# Fitting a nanobody to the sulfur carrier protein ThiS

The target is ThiS, a sulfur carrier protein from Bacteroidales: MRITINNQPVELSGEYITIAQLMTERGVKSGGTAIALNNRIVRHENWETTKLNEGDSITLISAAFGG

The starting binder is a 125-residue nanobody: QVQLQESGGGLVQAGGSLRLSCAASGHTSSNYLAGWFRQAPGKEREFVGAIIISNGDTSYADSVKDRFTISRDNAKNTVYLEMNNLKPEDTAVYYCAALSNSSPNSDGEDGLLYWGQGTQVTVSS

Predicted starting complex, target first:
């Protein structure tokens, strides 16, 4: 499936991918990160249950400097 | 480019209130995420709360959600953090951050993330 993260296209393999799985693969820490999915903030407690779909838009800010 | 300017920090007694401001200037985007973060001495910088500029949707860390409120003024390109019932553990340098979506700089960069310089909040017991 194809999504965007901070205005960059990303190809994901798999039919069922959650925000938690995506953040783990990218090495993103939950305690210092804010995430919005399709212009709605996703609280950290909902990352494990929030499924990604084709064309989803993710915007994130992480306290980890450098990008 | 976006510049973020923070103000409103200071010394306050426990139980008191402060309002922080984060004014954005330069080429600002209407479709970006803004947030407040804090760092106490010897600790990692932690998430406090965030707001989506386009629709005003907010979220807060559990440690502050009943005491802190984030708001915005689109006409002034300013985001606020109202802090009430402050506790000594809220003592930290508070930073605002914004992810700017600059069209000329979208050619492969991982978003343009801007941070303010930080403002000290000290809560005495």
């Amino acid at each position: 499936m194809r999504i965007t993260i901070n205005n960059q296209p990303v190809e994901l393999s798999g039919e069922y991918i959650t925000i938690a799985q995506l953040m783990t693969e990218r090495g993103v820490k939950s305690g210092g990160t804010a995430i919005a999915l399709n212009n709605r903030i996703v609280r950290h407690e909902n990352w494990e249950t929030t499924k990604l779909n084709e064309g989803d838009s993710i915007t994130l800010i992480s306290a980890a400097f450098g990008g | 480019q976006v510049q973020l300017q923070e103000s409103g920090g200071g010394l306050v007694q426990a139980g008191g209130s402060l309002r922080l401001s984060c004014a954005a200037s330069g080429h600002t985007s209407s479709n970006y995420l803004a947030g407040w973060f804090r760092q106490a001495p010897g600790k990692e910088r932690e998430f406090v709360g965030a707001i989506i500029i386009s629709n005003g949707d907010t979220s807060y860390a559990d440690s502050v959600k009943d005491r802190f409120t984030i708001s915005r003024d689109n006409a002034k390109n300013t985001v606020y953090l109202e802090m009430n019932n402050l506790k000594p553990e809220d003592t930290a340098v508070y930073y605002c951050a914004a992810l700017s979506n600059s069209s000329p700089n979208s050619d492969g960069e991982d978003g343009l993330l801007y941070w303010g310089q930080g403002t000290q909040v000290t809560v005495s017991s």

The site centers on strands of ThiS that present Ala34, Ala36, Thr59 and Ile61, a mostly nonpolar surface extended by Ile41. Around it lie the target's more polar stretches, including Asn6 to Gln8, and Asn39 with Arg40. The nanobody meets this surface with its framework and all three binding loops, CDR1, CDR2 and CDR3. Numbering runs sequentially along each chain and follows no antibody scheme.

All structures and binding effects here are computed, and none is measured. Each mutant is built on the best design so far, called the reference, and compared with it.

## The polar rim

The first mutant changes Ser54 to Gln and Ala98 to Phe, and its predicted affinity is about that of the reference. Ser54 only grazes the target's Asn39, and glutamine finds no lasting partner. Position 98 stays at the fringe of the target's Ile61 even with a large ring. Neither longer side chain makes a substantial contact, and neither is kept.

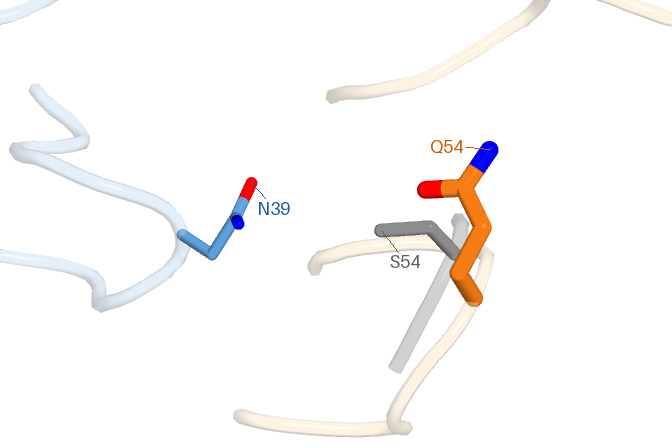
Ser54 to Gln near the target's Asn39, with the old side chain gray, the new one orange and target residues blue. Here and below, any dashes link polar atoms that lie close in one sampled model; the text goes by what most predictions agree on, which may be fewer bonds.

The mutant with Ser106 to Tyr and Asp110 to Gln probably binds about as strongly as the reference. Position 106 brushes the target's Asn7 either way. The hydrogen bonds from Asp110 and the Gly108 backbone to the target's Gln8 disappear, which suggests they are worth little, as is common where water can take over. The reference stands.

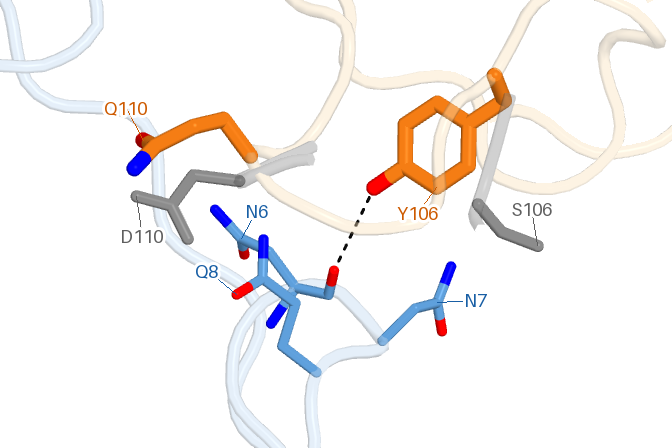
Asp110 to Gln and Ser106 to Tyr beside the target's Asn6, Asn7 and Gln8.

## CDR1 and the central strands

Relative to the reference, changing Leu33 to Asp, Asn55 to Thr and Asp110 to Asn is predicted to weaken the association. Leu33 normally rests on the target's Ala34, Ile41, Thr59, Leu60 and Ile61, while Asn55 hydrogen bonds to the backbone of the target's Asn39. The mutant cannot be placed reliably, so its contacts are unknown. Burying a carboxylate in that greasy patch is a plausible cost, though the other changes may contribute.

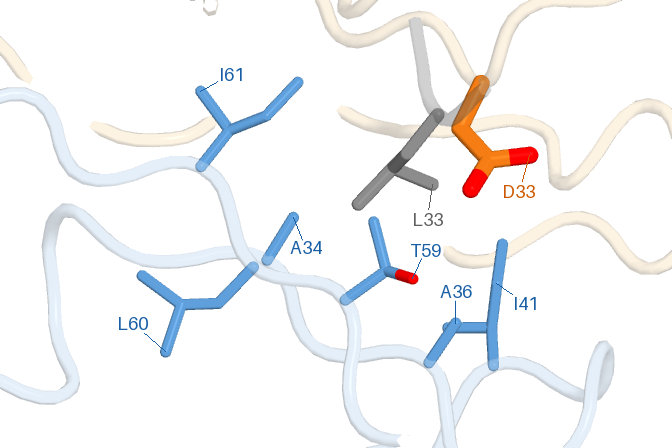
Leu33 to Asp, laid onto the reference pose, among target residues including Ala34, Ile41 and Ile61.

With Leu33 to Phe and Ser54 to Asp, predicted affinity rises. The ring keeps most of leucine's partners, giving up the target's Leu60 while reaching its Ile35 and Ala36. Asp54 has no stable contact, and the Gly108 backbone lets go of the target's Gln8. Broader nonpolar coverage by Phe33 is the likelier explanation, but neither change is tested alone. Both enter the new reference.

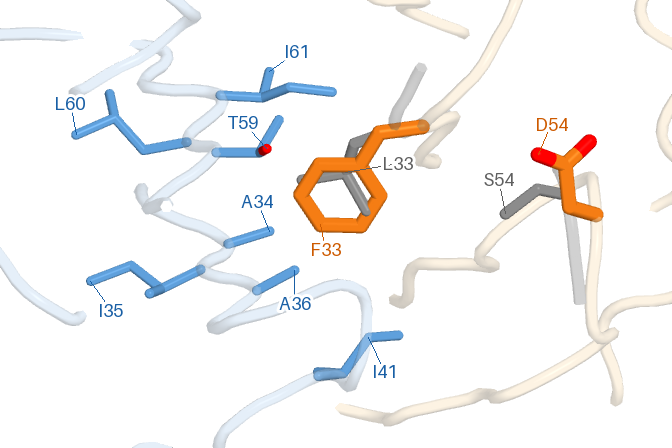
Leu33 to Phe and Ser54 to Asp, with target residues including Ala34, Ile35, Ala36 and Ile41.

Next come Tyr32 to Lys and Phe33 to Lys: essentially no change in computed affinity. The binder, however, sits differently. Position 32 leaves the target's Thr59, and Lys33 abandons the central patch to hydrogen bond with the backbone of the target's Ala64 and Phe65, also leaning on the latter. This tie therefore does not show that lysine can do phenylalanine's job, and the aromatic residues stay.

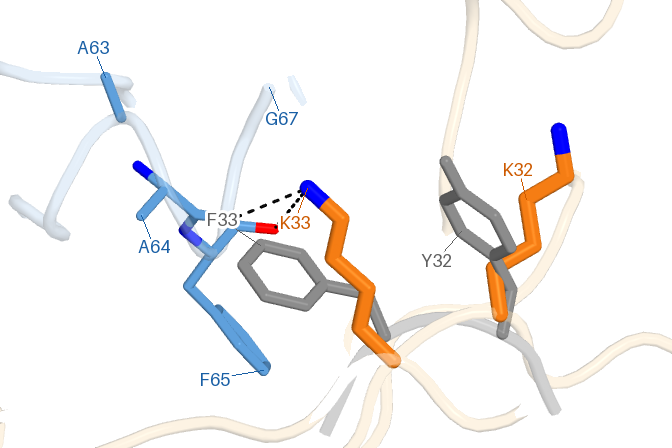
Phe33 to Lys and Tyr32 to Lys, with the old binder laid onto the new pose near the target's Ala63, Ala64 and Phe65.

## Around the target's Thr59 and Ile61

According to the structural model, changing the binder's Ala34 to Glu, Leu99 to Asp and Asp110 to Glu greatly decreases binding. In the reference, Leu99 lies against the target's Asn6, Thr59 and Ile61, and the binder's Ala34 just reaches that same isoleucine. No dependable arrangement emerges for the mutant. New acids beside a nonpolar surface would have to shed water with little compensation, which may explain the loss.

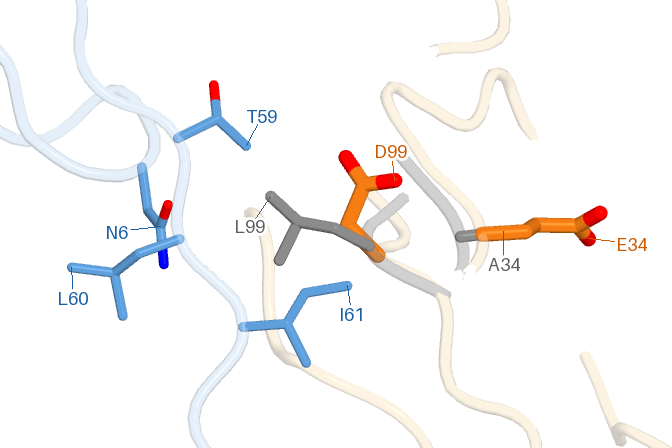
Leu99 to Asp and the binder's Ala34 to Glu, laid onto the reference pose by the target's Asn6, Thr59 and Ile61.

Combining Ser59 to Thr with Leu99 to Lys leaves predicted affinity diminished. The new threonine touches the target's Ile41 as serine does. Lys99 still reaches the target's Asn6 and Thr59 but misses its Ile61. In the framework, Phe37 gains contact with the target's Ser62, while Phe47 loses its backbone hydrogen bond to the target's Gly31. Lysine's hydrocarbon stem appears to replace leucine only in part.

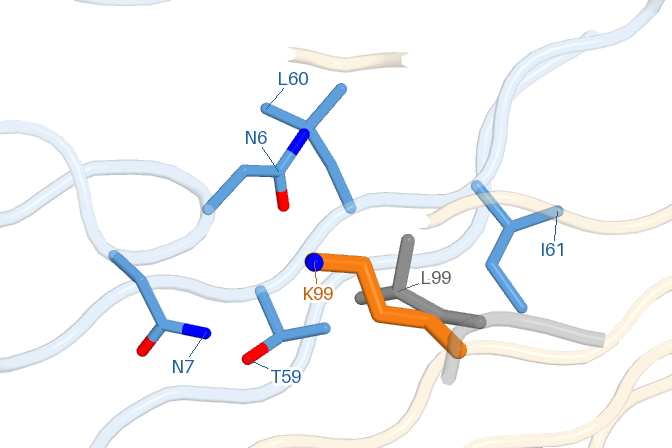
Leu99 to Lys with target residues including Asn6, Thr59 and Ile61.

The mutant with Phe33 to Glu and Asp110 to Pro probably binds far less strongly. Its position on the target is unresolved, leaving only the old contacts as a guide. Glutamate replaces the ring that spans the central patch, echoing the earlier aspartate there. Proline may also distort CDR3 where Asp110 now meets the target's Asn7.

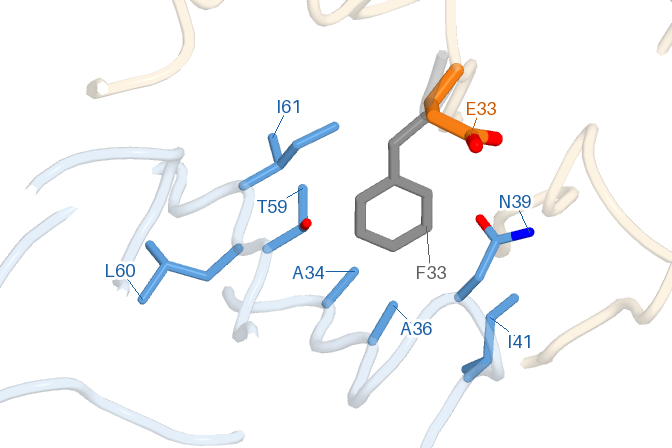
Phe33 to Glu, laid onto the reference pose, facing target residues including Ala34, Ala36, Ile41 and Ile61.

Relative to the reference, Tyr32 to Glu, Ile52 to Leu and Leu99 to Ile together weaken the modelled association. The binder shifts, and Glu32 lacks tyrosine's contact with the target's Thr59. Position 52 moves from the target's Asn39 and Ile41 to its Phe65, while Ile99 lands on the target's Ile41. The leucine and isoleucine swaps preserve greasiness but alter branching, so shape may matter, although the new charge could equally be responsible.

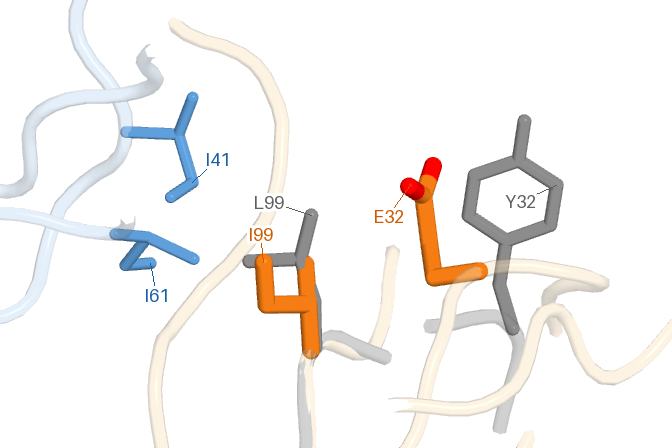
Leu99 to Ile and Tyr32 to Glu, with the old binder laid onto the new pose by the target's Ile41 and Ile61.

## The loops flanking the strands

For the mutant with Asp57 to Glu, Asp110 to His and Gly111 to Ser, expected affinity rises. Glu57 keeps aspartate's hydrogen bond to the backbone of the target's Ile41, and its longer chain now lies along that residue and the neighboring Arg40. His110 rests on the target's Gln8. Where glycine only skims the surface, Ser111 nestles against the target's Asn6, pairs with it backbone to backbone, and hydrogen bonds to the adjacent Asn7.

Asn55 loses its bond to the target's Asn39, but a closer fit on both flanks seems to outweigh that. The credit cannot be divided, and all three changes are carried forward.

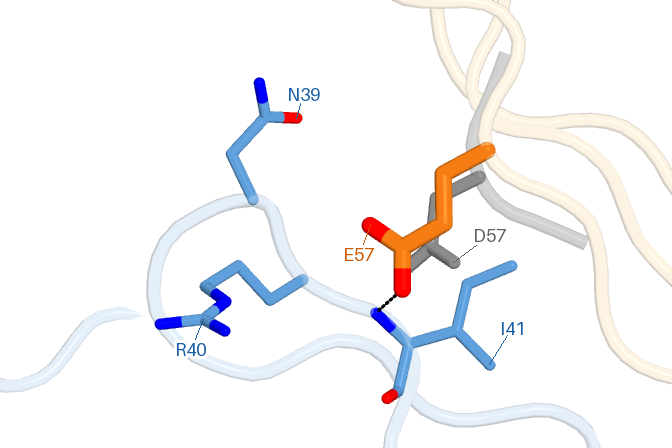
Asp57 to Glu alongside the target's Asn39, Arg40 and Ile41.

Ile52 to Leu with Ser111 to Asp, assessed against the target, gives a predicted loss in affinity. The binder adopts another pose, with Leu52 on the target's Phe65. Asp111 leaves the target's Asn6 and Asn7 and pairs with the backbone of its Ile41. Both mutants carrying Leu52 shift and fare worse, hinting that isoleucine fits better, though neither isolates it.

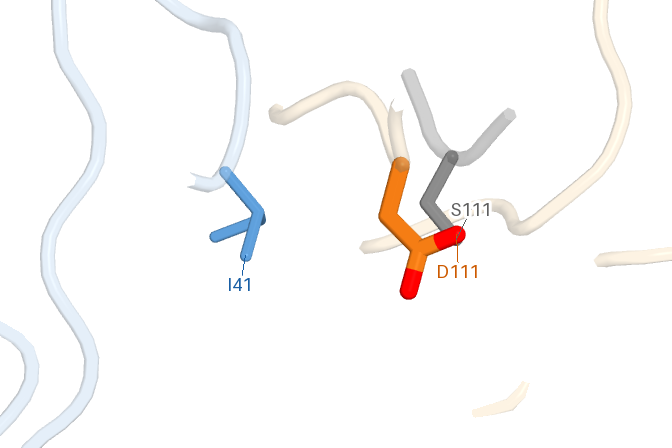
Ser111 to Asp at the target's Ile41, with the old binder laid onto the new pose.

In the structural model, Phe33 to Lys with Ser111 to Gln decreases binding. The pose changes, taking Lys33 once more to the target's Ala64 and Phe65, and Gln111 to its Ile41. The earlier Lys33 mutant only ties, but it has a different partner change and a different reference. This time the move also gives up the hydrogen bonds of Ser111, which may account for the difference.

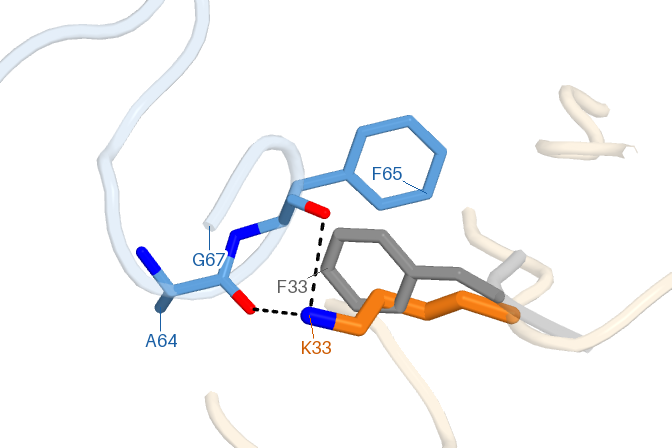
Phe33 to Lys near the target's Ala64, Phe65 and Gly67, with the old binder laid onto the new pose.

After Tyr32 to Trp, Thr58 to Glu and Ser111 to Arg, computed affinity is lower than the reference's. Trp32 keeps tyrosine's contact with the target's Thr59, and position 58 remains peripheral. Arg111 touches the target's Asn7 but makes none of serine's hydrogen bonds, and Asn101 loses its own bond to that asparagine. A small side chain seems to let CDR3 settle closer to this target loop.

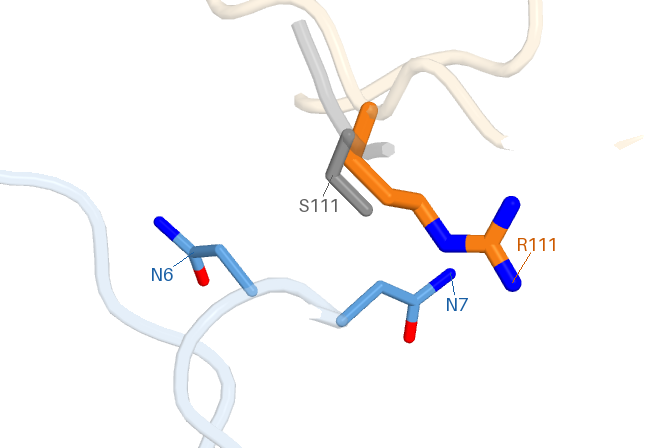
Ser111 to Arg beside the target's Asn6 and Asn7.

## Packing around the target's Ile41 and Ile61

The mutant with Phe33 to Trp and Ala98 to Phe probably binds much less strongly. It yields no trustworthy pose. In the reference, Phe33 covers the target's Ile41 and Ile61, and Ala98 borders the latter. Phe98 is tolerated in the first mutant, so suspicion falls on tryptophan's bulk, or on crowding when both large rings are present.

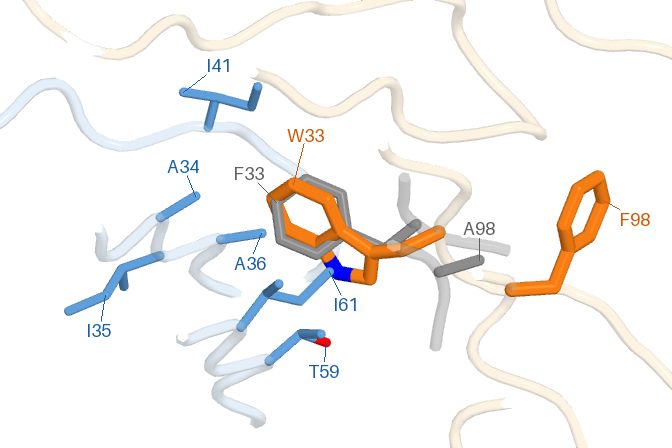
Phe33 to Trp and Ala98 to Phe, with target residues including Ala34, Ala36, Ile41 and Ile61.

Compared with the reference, Ala97 to Met and Leu113 to Met are predicted to weaken the association sharply. Both original residues press on the target's Ile61, and the mutant has no convincing placement. Methionine is also nonpolar, so the likely problem is fit, particularly where a long chain replaces alanine's methyl group.

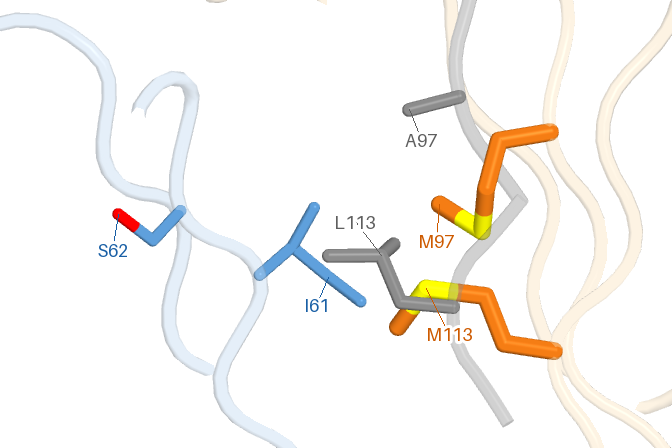
Leu113 to Met and Ala97 to Met by the target's Ile61 and Ser62.

With Ala50 to Leu, Ser59 to Ala and Asn101 to Tyr, predicted affinity falls steeply. In the reference, Ala50 sits just within reach of the target's Ala34 and Ile41, Ser59 contacts that isoleucine, and Asn101 hydrogen bonds to the target's Asn7. Added bulk and lost polar groups could both hurt, but the mutant's structure is too uncertain to tell them apart.

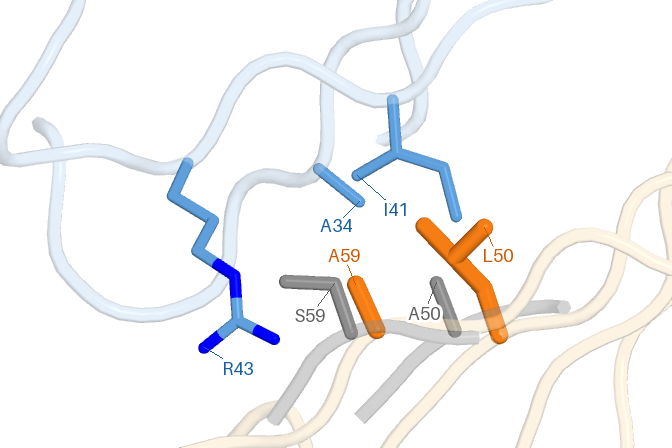
Ala50 to Leu and Ser59 to Ala near the target's Ala34, Ile41 and Arg43.

## The edges of CDR2 and CDR3

Asn55 to Thr with Glu109 to Lys gives a gain in computed affinity, and both changes join the reference. Position 55 only grazes the target's Asn39 before and after. Lys109 skirts the target's Asn6, Asn7 and Gln8, where glutamate brushes only Asn7, and Ile52 loses touch with the target's Arg40. These contacts do not explain the improvement.

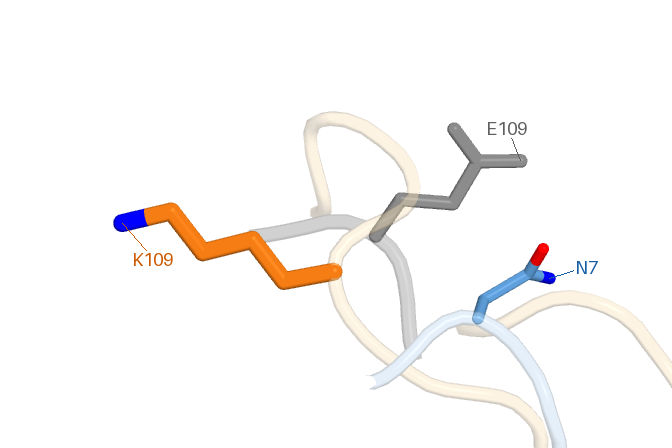
Glu109 to Lys near the target's Asn7.

According to the model, Leu99 to Asp with Ser111 to Arg greatly decreases binding, and the pair is dropped. No reliable pose results. The changes remove leucine's nonpolar contact with the target's Thr59 and Ile61, along with the serine that bonds to its Asn6 and Asn7. Each also appears in an earlier unfavorable mutant, so both may contribute.

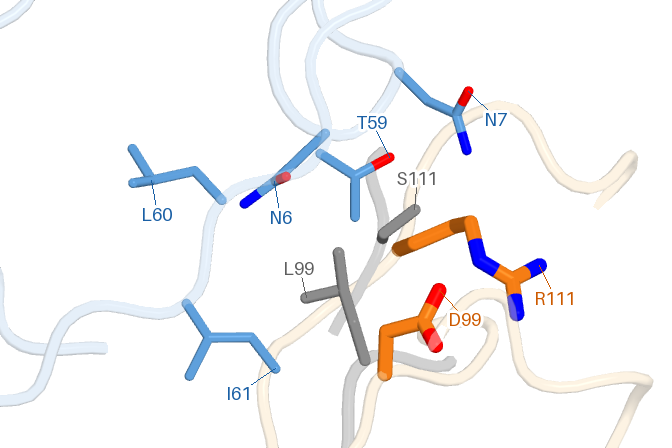
Ser111 to Arg and Leu99 to Asp, laid onto the reference pose by the target's Asn6, Asn7, Thr59 and Ile61.

## The whole interface

The best design carries Leu33 to Phe, Ser54 to Asp, Asn55 to Thr, Asp57 to Glu, Glu109 to Lys, Asp110 to His and Gly111 to Ser. It is predicted to bind far better than the start, with moderate confidence in the modelled interface.

Its sequence is: QVQLQESGGGLVQAGGSLRLSCAASGHTSSNYFAGWFRQAPGKEREFVGAIIIDTGETSYADSVKDRFTISRDNAKNTVYLEMNNLKPEDTAVYYCAALSNSSPNSDGKHSLLYWGQGTQVTVSS

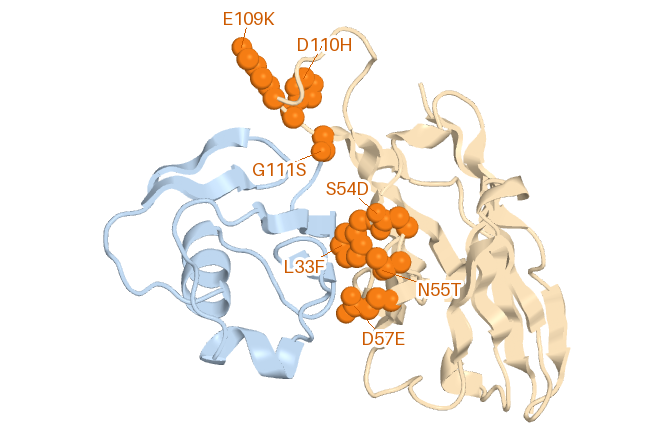
The final complex, with ThiS pale blue, the nanobody pale orange and side chains that differ from the start as orange spheres.

For ThiS, the predictions favor a closely fitted nonpolar center. The binder's Phe33 covers the central strands and Ile52 meets the target's Ile41, while Leu99, Leu113 and the framework's Phe37 and Trp115 gather around the target's Ile61. The framework also links Glu44 to the target's Lys29 and the Phe47 backbone to its Gly31, though neither binder position is varied.

At the flanks, they favor polar side chains of suitable reach. Small Ser111 and Asn101 hydrogen bond to the target loop holding Asn6 and Asn7. In the final model, Glu57 forms a salt bridge with the target's Arg40, Asp54 bonds to its Asn39, and the binder's Ser59 and Asp62 engage its Arg43. Hydrogen bonds to the target's Gln8 appear dispensable.

Since every mutant combines changes, the warnings are inferences. The predictions disfavor acids at binder position 33, either charge at 99, and larger or charged replacements for Ser111. They also caution against tryptophan at 33 and extra bulk at Ala50 or Ala97: at the center of this site, a side chain seems to need a matching shape as well as a nonpolar surface.